User: How can a binder grip a surface that mixes acidic side chains, which are costly to strip of water, with aromatic and aliphatic ones? That is the problem posed by this site on a thioredoxin domain-containing protein from an unclassified Zierdtviridae virus.

The target sequence, possibly a single domain, is: MTGLNPERVDQKYLDENVLHREGTPHLVYVTGDDDFYKRLVYPVLEEVISSTDGDMTVVEVDAFGDATFPADYQVLFVPTMFFFRRGEVQQSVTGIIPTDILMELARGACKPTTAEMLAEQLREAQEKTGQG

The starting binder, a nanobody, is: QVQLQESGGGLVQAGGSLRLSCAASGSTLGDYATTWYRQAPGKQREWVATMNFGGIIRYASSVEGRFTLSRDNAKNTVYLQMNSLKPEDTAVYYCNLRTGLQSYWGQGTQVTVSS

Folding the sequences together gives this model.
Amino acid sequence: MTGLNPERVDQKYLDENVLHREGTPHLVYVTGDDDFYKRLVYPVLEEVISSTDGDMTVVEVDAFGDATFPADYQVLFVPTMFFFRRGEVQQSVTGIIPTDILMELARGACKPTTAEMLAEQLREAQEKTGQG
Amino acid sequence: QVQLQESGGGLVQAGGSLRLSCAASGSTLGDYATTWYRQAPGKQREWVATMNFGGIIRYASSVEGRFTLSRDNAKNTVYLQMNSLKPEDTAVYYCNLRTGLQSYWGQGTQVTVSS
Repeated sequence: MTGLNPERVDQKYLDENVLHREGTPHLVYVTGDDDFYKRLVYPVLEEVISSTDGDMTVVEVDAFGDATFPADYQVLFVPTMFFFRRGEVQQSVTGIIPTDILMELARGACKPTTAEMLAEQLREAQEKTGQG
Repeated sequence: QVQLQESGGGLVQAGGSLRLSCAASGSTLGDYATTWYRQAPGKQREWVATMNFGGIIRYASSVEGRFTLSRDNAKNTVYLQMNSLKPEDTAVYYCNLRTGLQSYWGQGTQVTVSS
């Protein structure tokens, strides 16, 4: 992430980095070209990035561009945000959401789910006992 | 309730072909984006190909030109034709249907490509 605005990405980026593989958690921000919403949202996104200590990558997708993601995920209204981890949507929100709520959602999406934590704990226990 | 059944896996020599099927019950495939994934032992799940709602198909670069997705609406089935198979294609192949935030997984079918 290099600037004041999230990087606008295409479908190839989403397929390679977000939708299908274990990688850095992403906030996918689906928007149109409405400058009013961007002025409200971009400062919040910067705070969200900071609150995850760099663990979450924020990208922007044009709701009306060439990517198929908005249609595939049935985005009916902009702005809509999707929080991705390991190729799965953790949360989605539509509209303008209070900054503290977005920060909590972002931090939560960077953490393993309870099921993932339990599976890892079981695997680690099996390795220690040699029952693997 | 939506249920998926993959089939068509098996053992094949390098350079050979297989056709995988993903048959859906409990819903119409045309209402979903359909994705094939694969996972080899000890590796992360890998995206293979997706057909979206409108029939636009995207392939991972590792399989483009060798694999072809198609759909038969009368049989409510998506097919993955796999040609020019390589040992690196050995994996369990999974079918996934997605509509919005809802997604459904099949049980997987094993593909083994011997050299």

Model: It has to combine charge pairing, hydrogen bonds and nonpolar packing. All structures and outcomes here are computed predictions, untested by experiment. Numbering runs sequentially along each chain and follows no antibody scheme.

Initially, the binder's framework sets Y37 and W47 against target H20, and R45 against target E88. CDR2 faces the target's helical residues, including D15, T68 and D72, while CDR3 reaches target Y73, Q74, F82 and V89. Each round mutates the template, meaning the best design so far, and only improvements are kept.

User: Does G100N, in CDR3, reduce predicted binding to the target?

Model: Yes, it reduces it sharply, and no reliable pose emerges. Binder G100 only grazes target D72, Y73 and Q74. Glycine may let the loop bend or approach the target in a way that asparagine cannot.

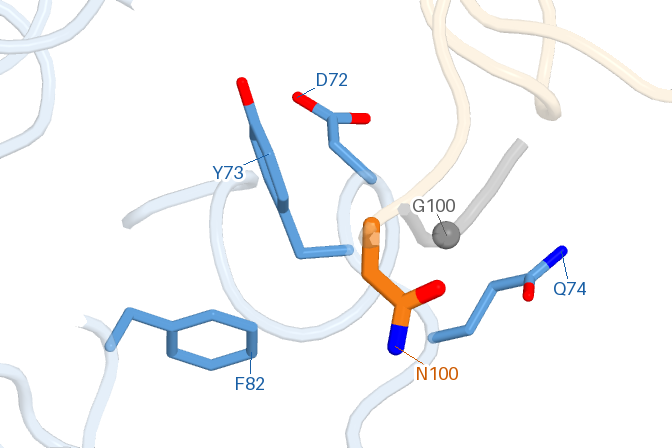
Binder mutation G100N beside target D72, Y73, Q74 and F82, with the old side chain gray, the new one orange and target residues blue. Here and below, any dashes link polar atoms that lie close in one sampled model; the discussion ignores those that don't recur across predictions.

User: With N52D, in CDR2, is the binder expected to become less sticky?

Model: Yes, far less sticky, with no dependable pose. Binder N52 lies at the edge of contact with target T68 and D72. Aspartate is about the same size, so the likely problem is placing a negative charge near D72.

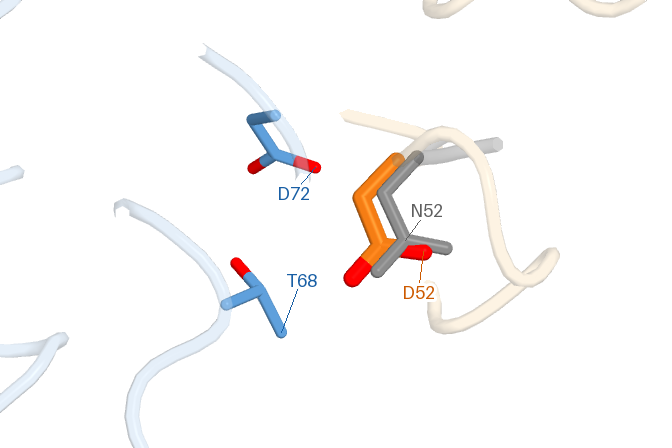
N52D with target T68 and D72.

User: Is the R98L variant, in CDR3, predicted to bind more strongly?

Model: No, it appears to bind much more weakly, and its placement is uncertain. Binder R98 packs against target Y73, hydrogen-bonds to it and forms a salt bridge with target E88. Leucine can offer neither polar interaction, which probably explains the loss.

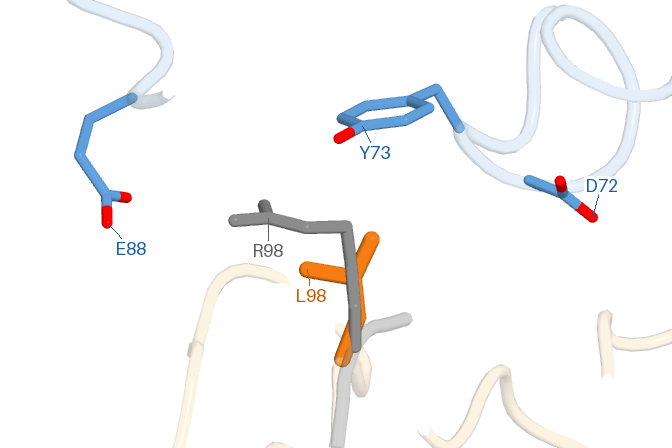
R98L with target D72, Y73 and E88.

User: How would you classify predicted binding after F53R, in CDR2: increased, decreased or unchanged?

Model: Increased, so R53 enters the template. Binder F53 rests against target A71 and D72, whereas arginine only brushes those two and Q74. The contacts do not explain the gain, though a positive charge may suit this acidic neighborhood.

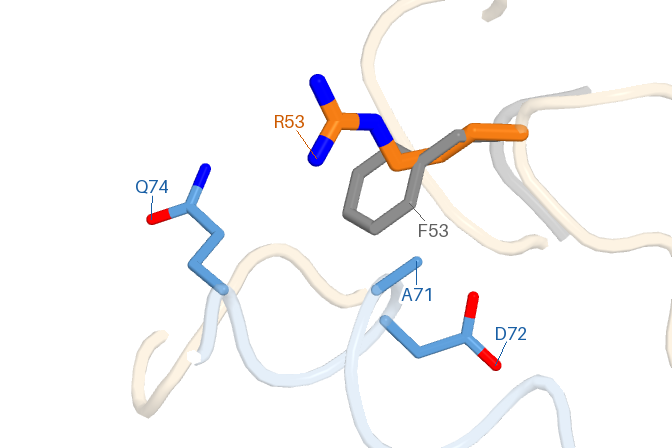
F53R with target A71, D72 and Q74.

User: Does combining N52D and R58S in CDR2 with L101I in CDR3 enhance predicted affinity over the template?

Model: No, it is greatly diminished, with no trustworthy pose. In the template, binder N52 packs against target T68, and L101 against target F82 and V89. Binder R58 lies along target Q11, pairs with D15 and hydrogen-bonds to T68, a span too long for serine. Since N52D is damaging alone, the other two mutations cannot be judged here.

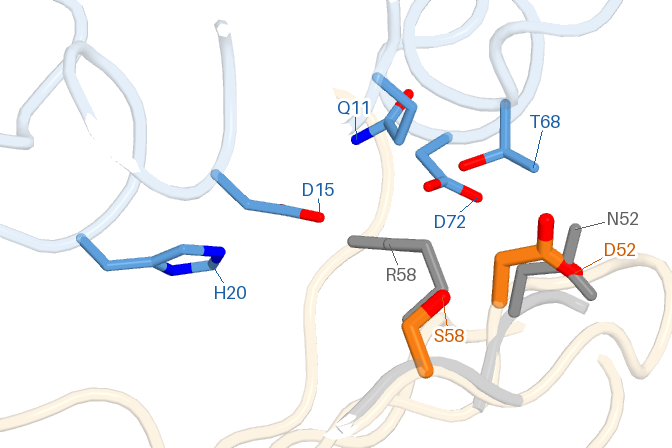
R58S and N52D with target Q11, D15, H20, T68 and D72.

User: Do T50L in CDR2 and T99L in CDR3 together reduce modelled binding?

Model: Yes, heavily, and the binder finds no convincing position. Binder T50 skims target H20, and T99 hydrogen-bonds to target Q74. Each leucine removes a hydroxyl and adds nonpolar bulk beside a polar partner, so either could be responsible.

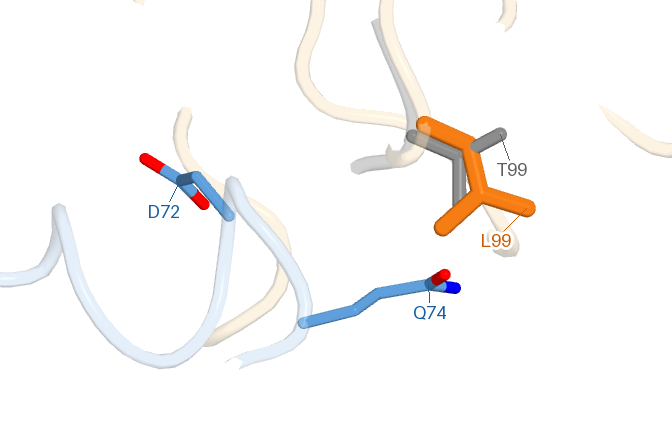
T99L with target D72 and Q74.

User: With N52S and I56S, both in CDR2, is the binder predicted to become less sticky?

Model: No, it becomes stickier, and both join the template. Binder S52 still packs against target T68, and position 56 still just grazes it. Nearby, binder R53 gains a hydrogen bond to the backbone of target A71, packs against D72 and bonds to it through its own backbone. Binder Q44 loses its packing against target E22. The smaller side chains may let CDR2 settle closer, though neither can be credited separately.

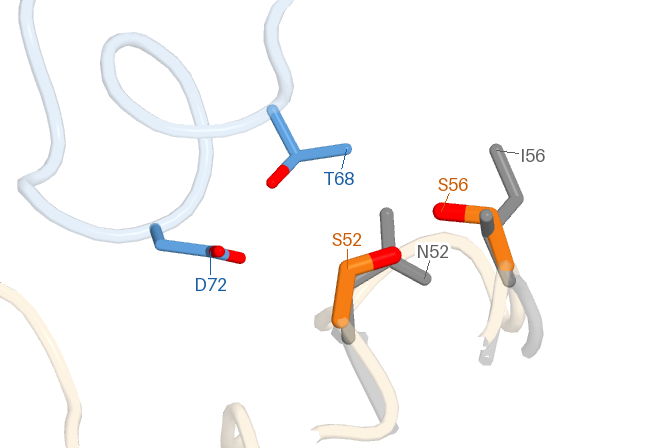
N52S and I56S with target T68 and D72.

User: Is a variant with S52L and R58G, both in CDR2, predicted to bind more strongly?

Model: No, it appears far weaker and lacks a credible pose. Leucine may crowd target T68, where binder S52 fits. Glycine removes the side chain that links binder position 58 to target Q11, D15 and T68.

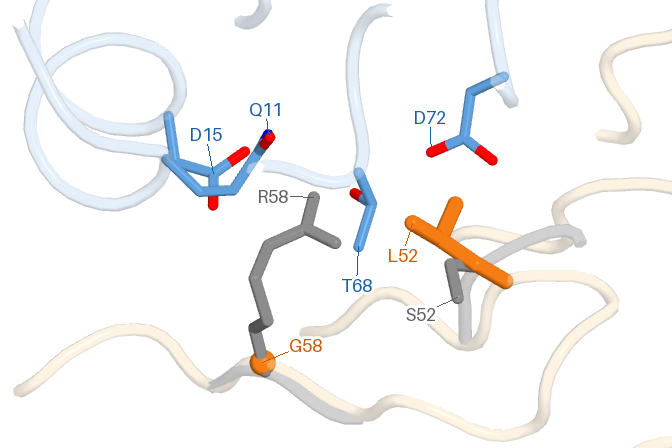
S52L and R58G with target Q11, D15, T68 and D72.

User: How do you classify the predicted effect on binding of R53V with R58L, again in CDR2?

Model: Decreased, by a wide margin, with no reliable pose. Binder R53 engages target A71 and D72, while R58 pairs with target D15. Two positive charges give way to nonpolar groups facing acids, a plausible cause, although their shares are unknown.

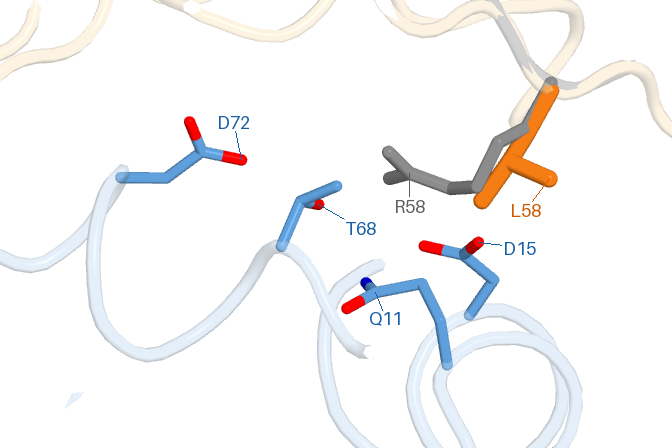
R58L with target Q11, D15, T68 and D72.

User: Does A33L in CDR1, with T50E and R53L in CDR2, enhance computed affinity?

Model: No, it is greatly diminished, and the binding arrangement is unresolved. Binder A33 and R53 both pack against target D72, and T50 sits near target H20. The variant puts two leucines by that aspartate, removes a positive charge and adds a negative one. Any of these could hurt.

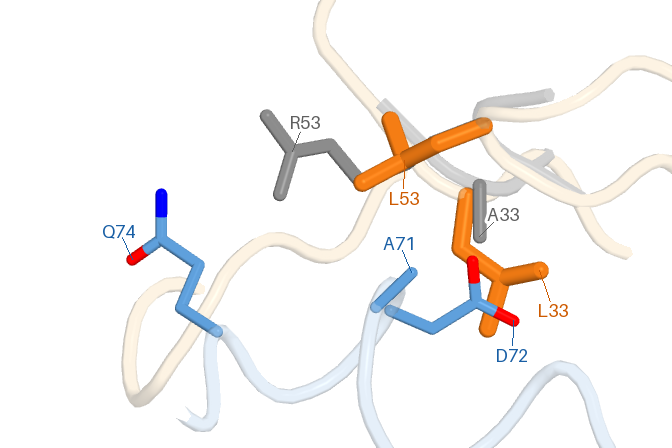
R53L and A33L with target A71, D72 and Q74.

User: Do A33R in CDR1 and T99N in CDR3 reduce predicted binding?

Model: Yes, they reduce it. Binder R33 keeps alanine's packing against target D72, adds salt bridges to D15 and D72, and hydrogen-bonds to H20. Binder N99 preserves the hydrogen bond to target Q74. Elsewhere, binder R98 regains its salt bridge with target E88, and R58 picks up packing against target K12. However, R58 loses its bond to target T68, and binder L101 leaves target F82. The new charge pairs may come at the expense of the overall fit.

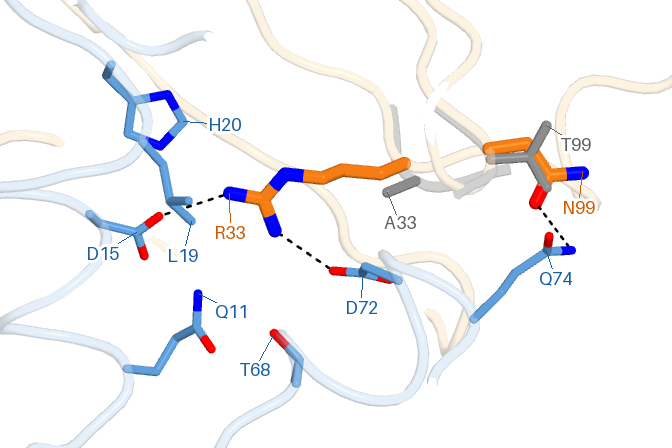
A33R and T99N with target Q11, D15, L19, H20, T68, D72 and Q74.

User: With S52N and R53I in CDR2 and G100Y in CDR3, is the binder expected to become less sticky?

Model: Yes, much less sticky, with no dependable placement. S52N restores the starting residue beside target T68, and R53I removes the arginine that meets target A71 and D72. Binder G100 now shares a backbone-to-backbone hydrogen bond with D72, which tyrosine might strain. The three effects cannot be separated.

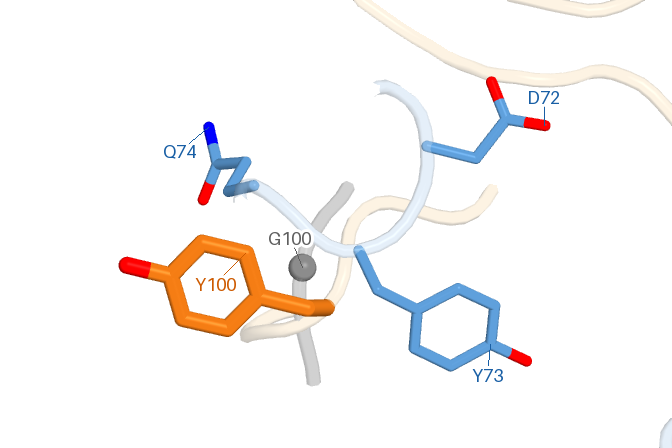
G100Y with target D72, Y73 and Q74.

User: Is the variant with R58Y in CDR2 and T99R in CDR3 predicted to bind more strongly?

Model: No, it appears much weaker, and no convincing complex forms. Tyrosine cannot reproduce the salt bridge from binder R58 to target D15, and T99R replaces the threonine that bonds to target Q74. This round alone cannot tell which matters more.

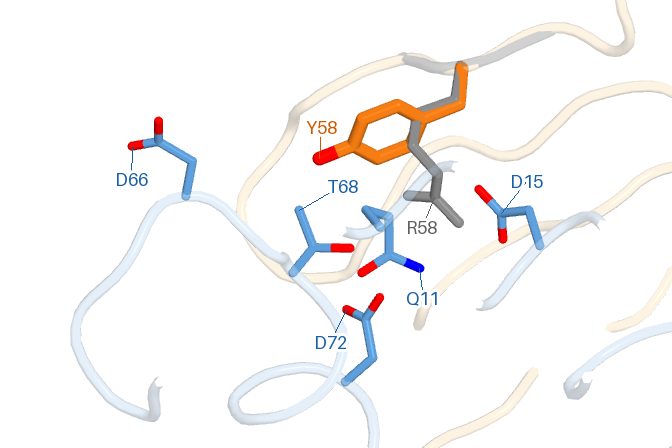
R58Y with target Q11, D15, D66, T68 and D72.

User: How do you classify predicted binding with G30S in CDR1, S56E in CDR2 and T99R in CDR3?

Model: Increased, and all three pass into the template. Binder position 30 makes no lasting target contact before or after. E56 packs against target T68, which serine only grazes, and R99 trades threonine's hydrogen bond to target Q74 for packing against it. Longer side chains may fill out the interface, but no mutation is isolated. Since R99 is acceptable here, R58Y becomes the likelier cause of the previous round's loss.

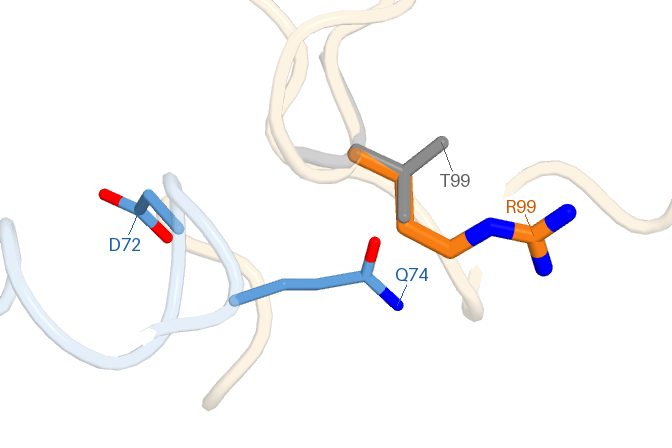
T99R with target D72 and Q74.

User: Do R98L and G100Y, both in CDR3, enhance predicted affinity over the template?

Model: No, it is sharply diminished, with no trustworthy pose. Binder R98 packs against and hydrogen-bonds to target Y73, while G100 bonds to the backbone of target D72. R98L is harmful alone in the starting design, so it may account for this result without G100Y.

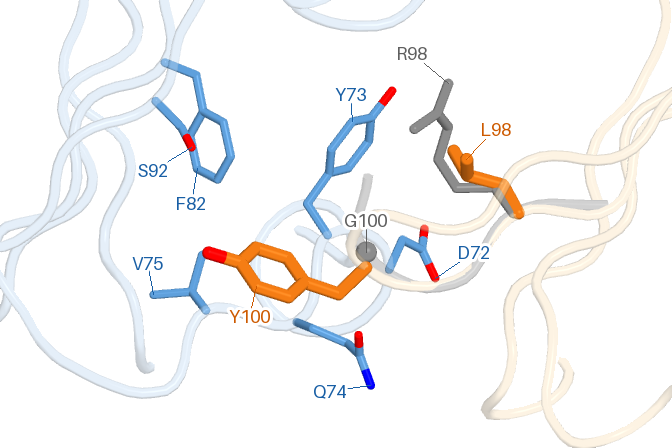
G100Y and R98L with target D72, Y73, Q74, V75, F82 and S92.

User: Does T50G, in CDR2, reduce modelled binding?

Model: Yes, severely, and the binder has no settled position. Binder T50 makes only faint contact with target H20, too little to explain this. Threonine's branched side chain may support the binder's own strand, which glycine would loosen.

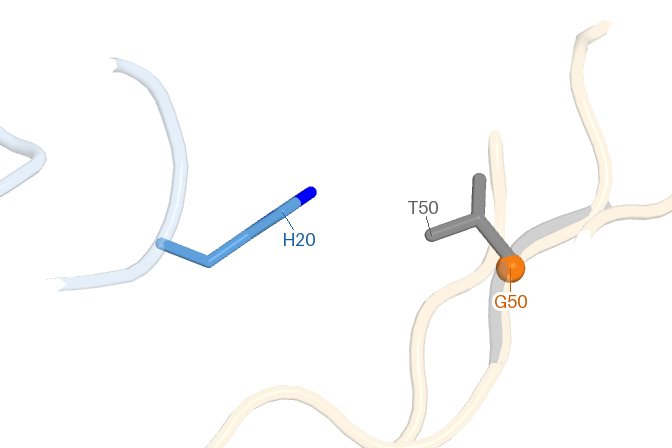
T50G with target H20.

User: With S52G in CDR2, and R99F and G100Y in CDR3, is the binder predicted to become less sticky?

Model: Yes, far less sticky. Binder position 52 gives up its packing against target T68 and only grazes D72, while F99 packs against target Q74 as arginine does. Binder Y100 keeps the backbone bond to D72, packs against target Y73 and F82, and hydrogen-bonds to S92. Tyrosine can therefore fit in this model, yet the variant loses despite its new contacts. The missing T68 contact or the lost charge at 99 may contribute.

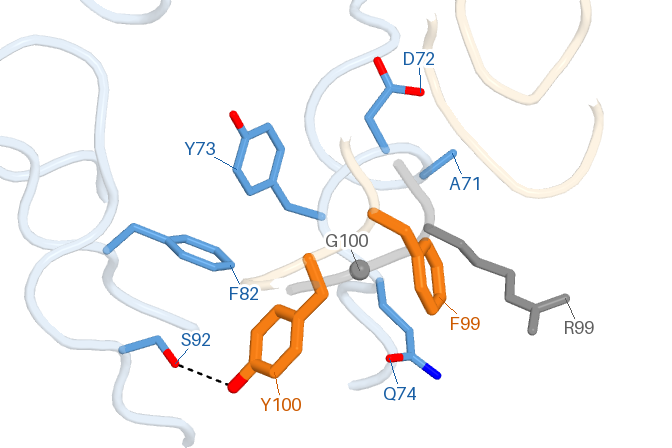
G100Y and R99F with target A71, D72, Y73, Q74, F82 and S92.

User: Is the T50Q variant, in CDR2, predicted to bind more strongly?

Model: No, it appears to bind more weakly. Binder T50 skims target H20, while glutamine also reaches Q11, T68 and D72 without firmly engaging any. Its loss is milder than glycine's, consistent with a side chain being useful here and compact threonine fitting best.

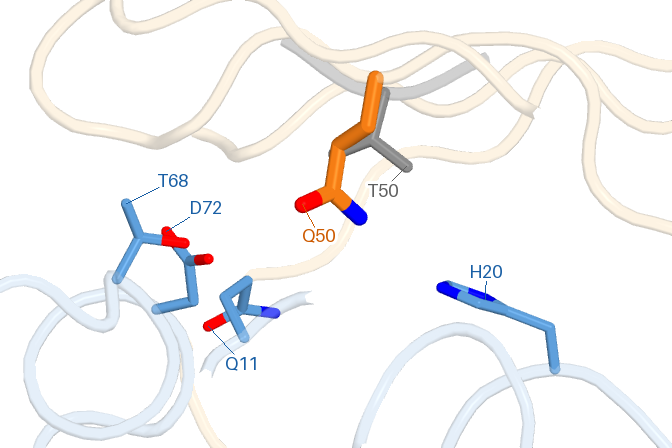
T50Q with target Q11, H20, T68 and D72.

User: Which design comes out best overall?

Model: The template from round fourteen, carrying G30S, N52S, F53R, I56E and T99R. It has a confidently modelled interface and is predicted to bind far better than the start.

Its sequence is: QVQLQESGGGLVQAGGSLRLSCAASGSTLSDYATTWYRQAPGKQREWVATMSRGGEIRYASSVEGRFTLSRDNAKNTVYLQMNSLKPEDTAVYYCNLRRGLQSYWGQGTQVTVSS

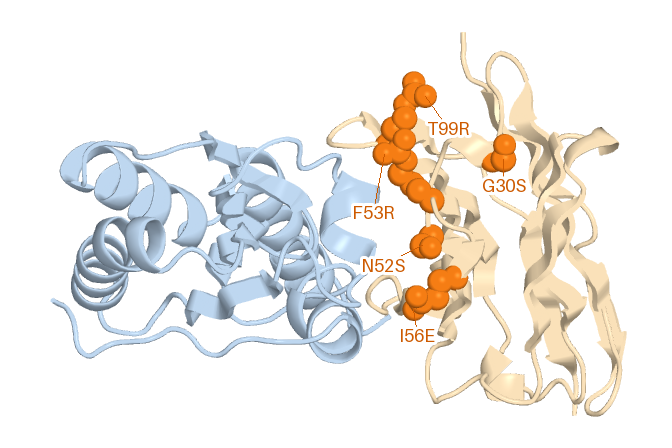
The whole final complex, with the target pale blue, the binder pale orange and side chains that differ from the start as orange spheres.

User: What does this target want from a binder?

Model: The predictions favor arginines that reach its acidic and polar groups: binder R53 at target A71 and D72, R58 at Q11, D15 and T68, and R98 at Y73. Single mutations support positions 53 and 98, while the case for 58 rests on combinations.

Around these, they favor small residues on the binder: A33 against target D72, T50 near H20, S52 against T68, and G100 at the backbone of D72. Longer E56 and R99 pack against target T68 and Q74, though their individual value is unresolved.

Binder L101 supplies nonpolar packing against target F82 and V89. In the framework, Y37 and W47 enclose target H20, Q44 meets E22, and R45 pairs with E88, although no round varies these four.

The predictions disfavor aspartate at binder position 52, leucine at 98, asparagine at 100, and glycine or glutamine at 50. They also caution against giving up R58, or adding bulk merely to collect contacts, since the existing fit appears to matter more.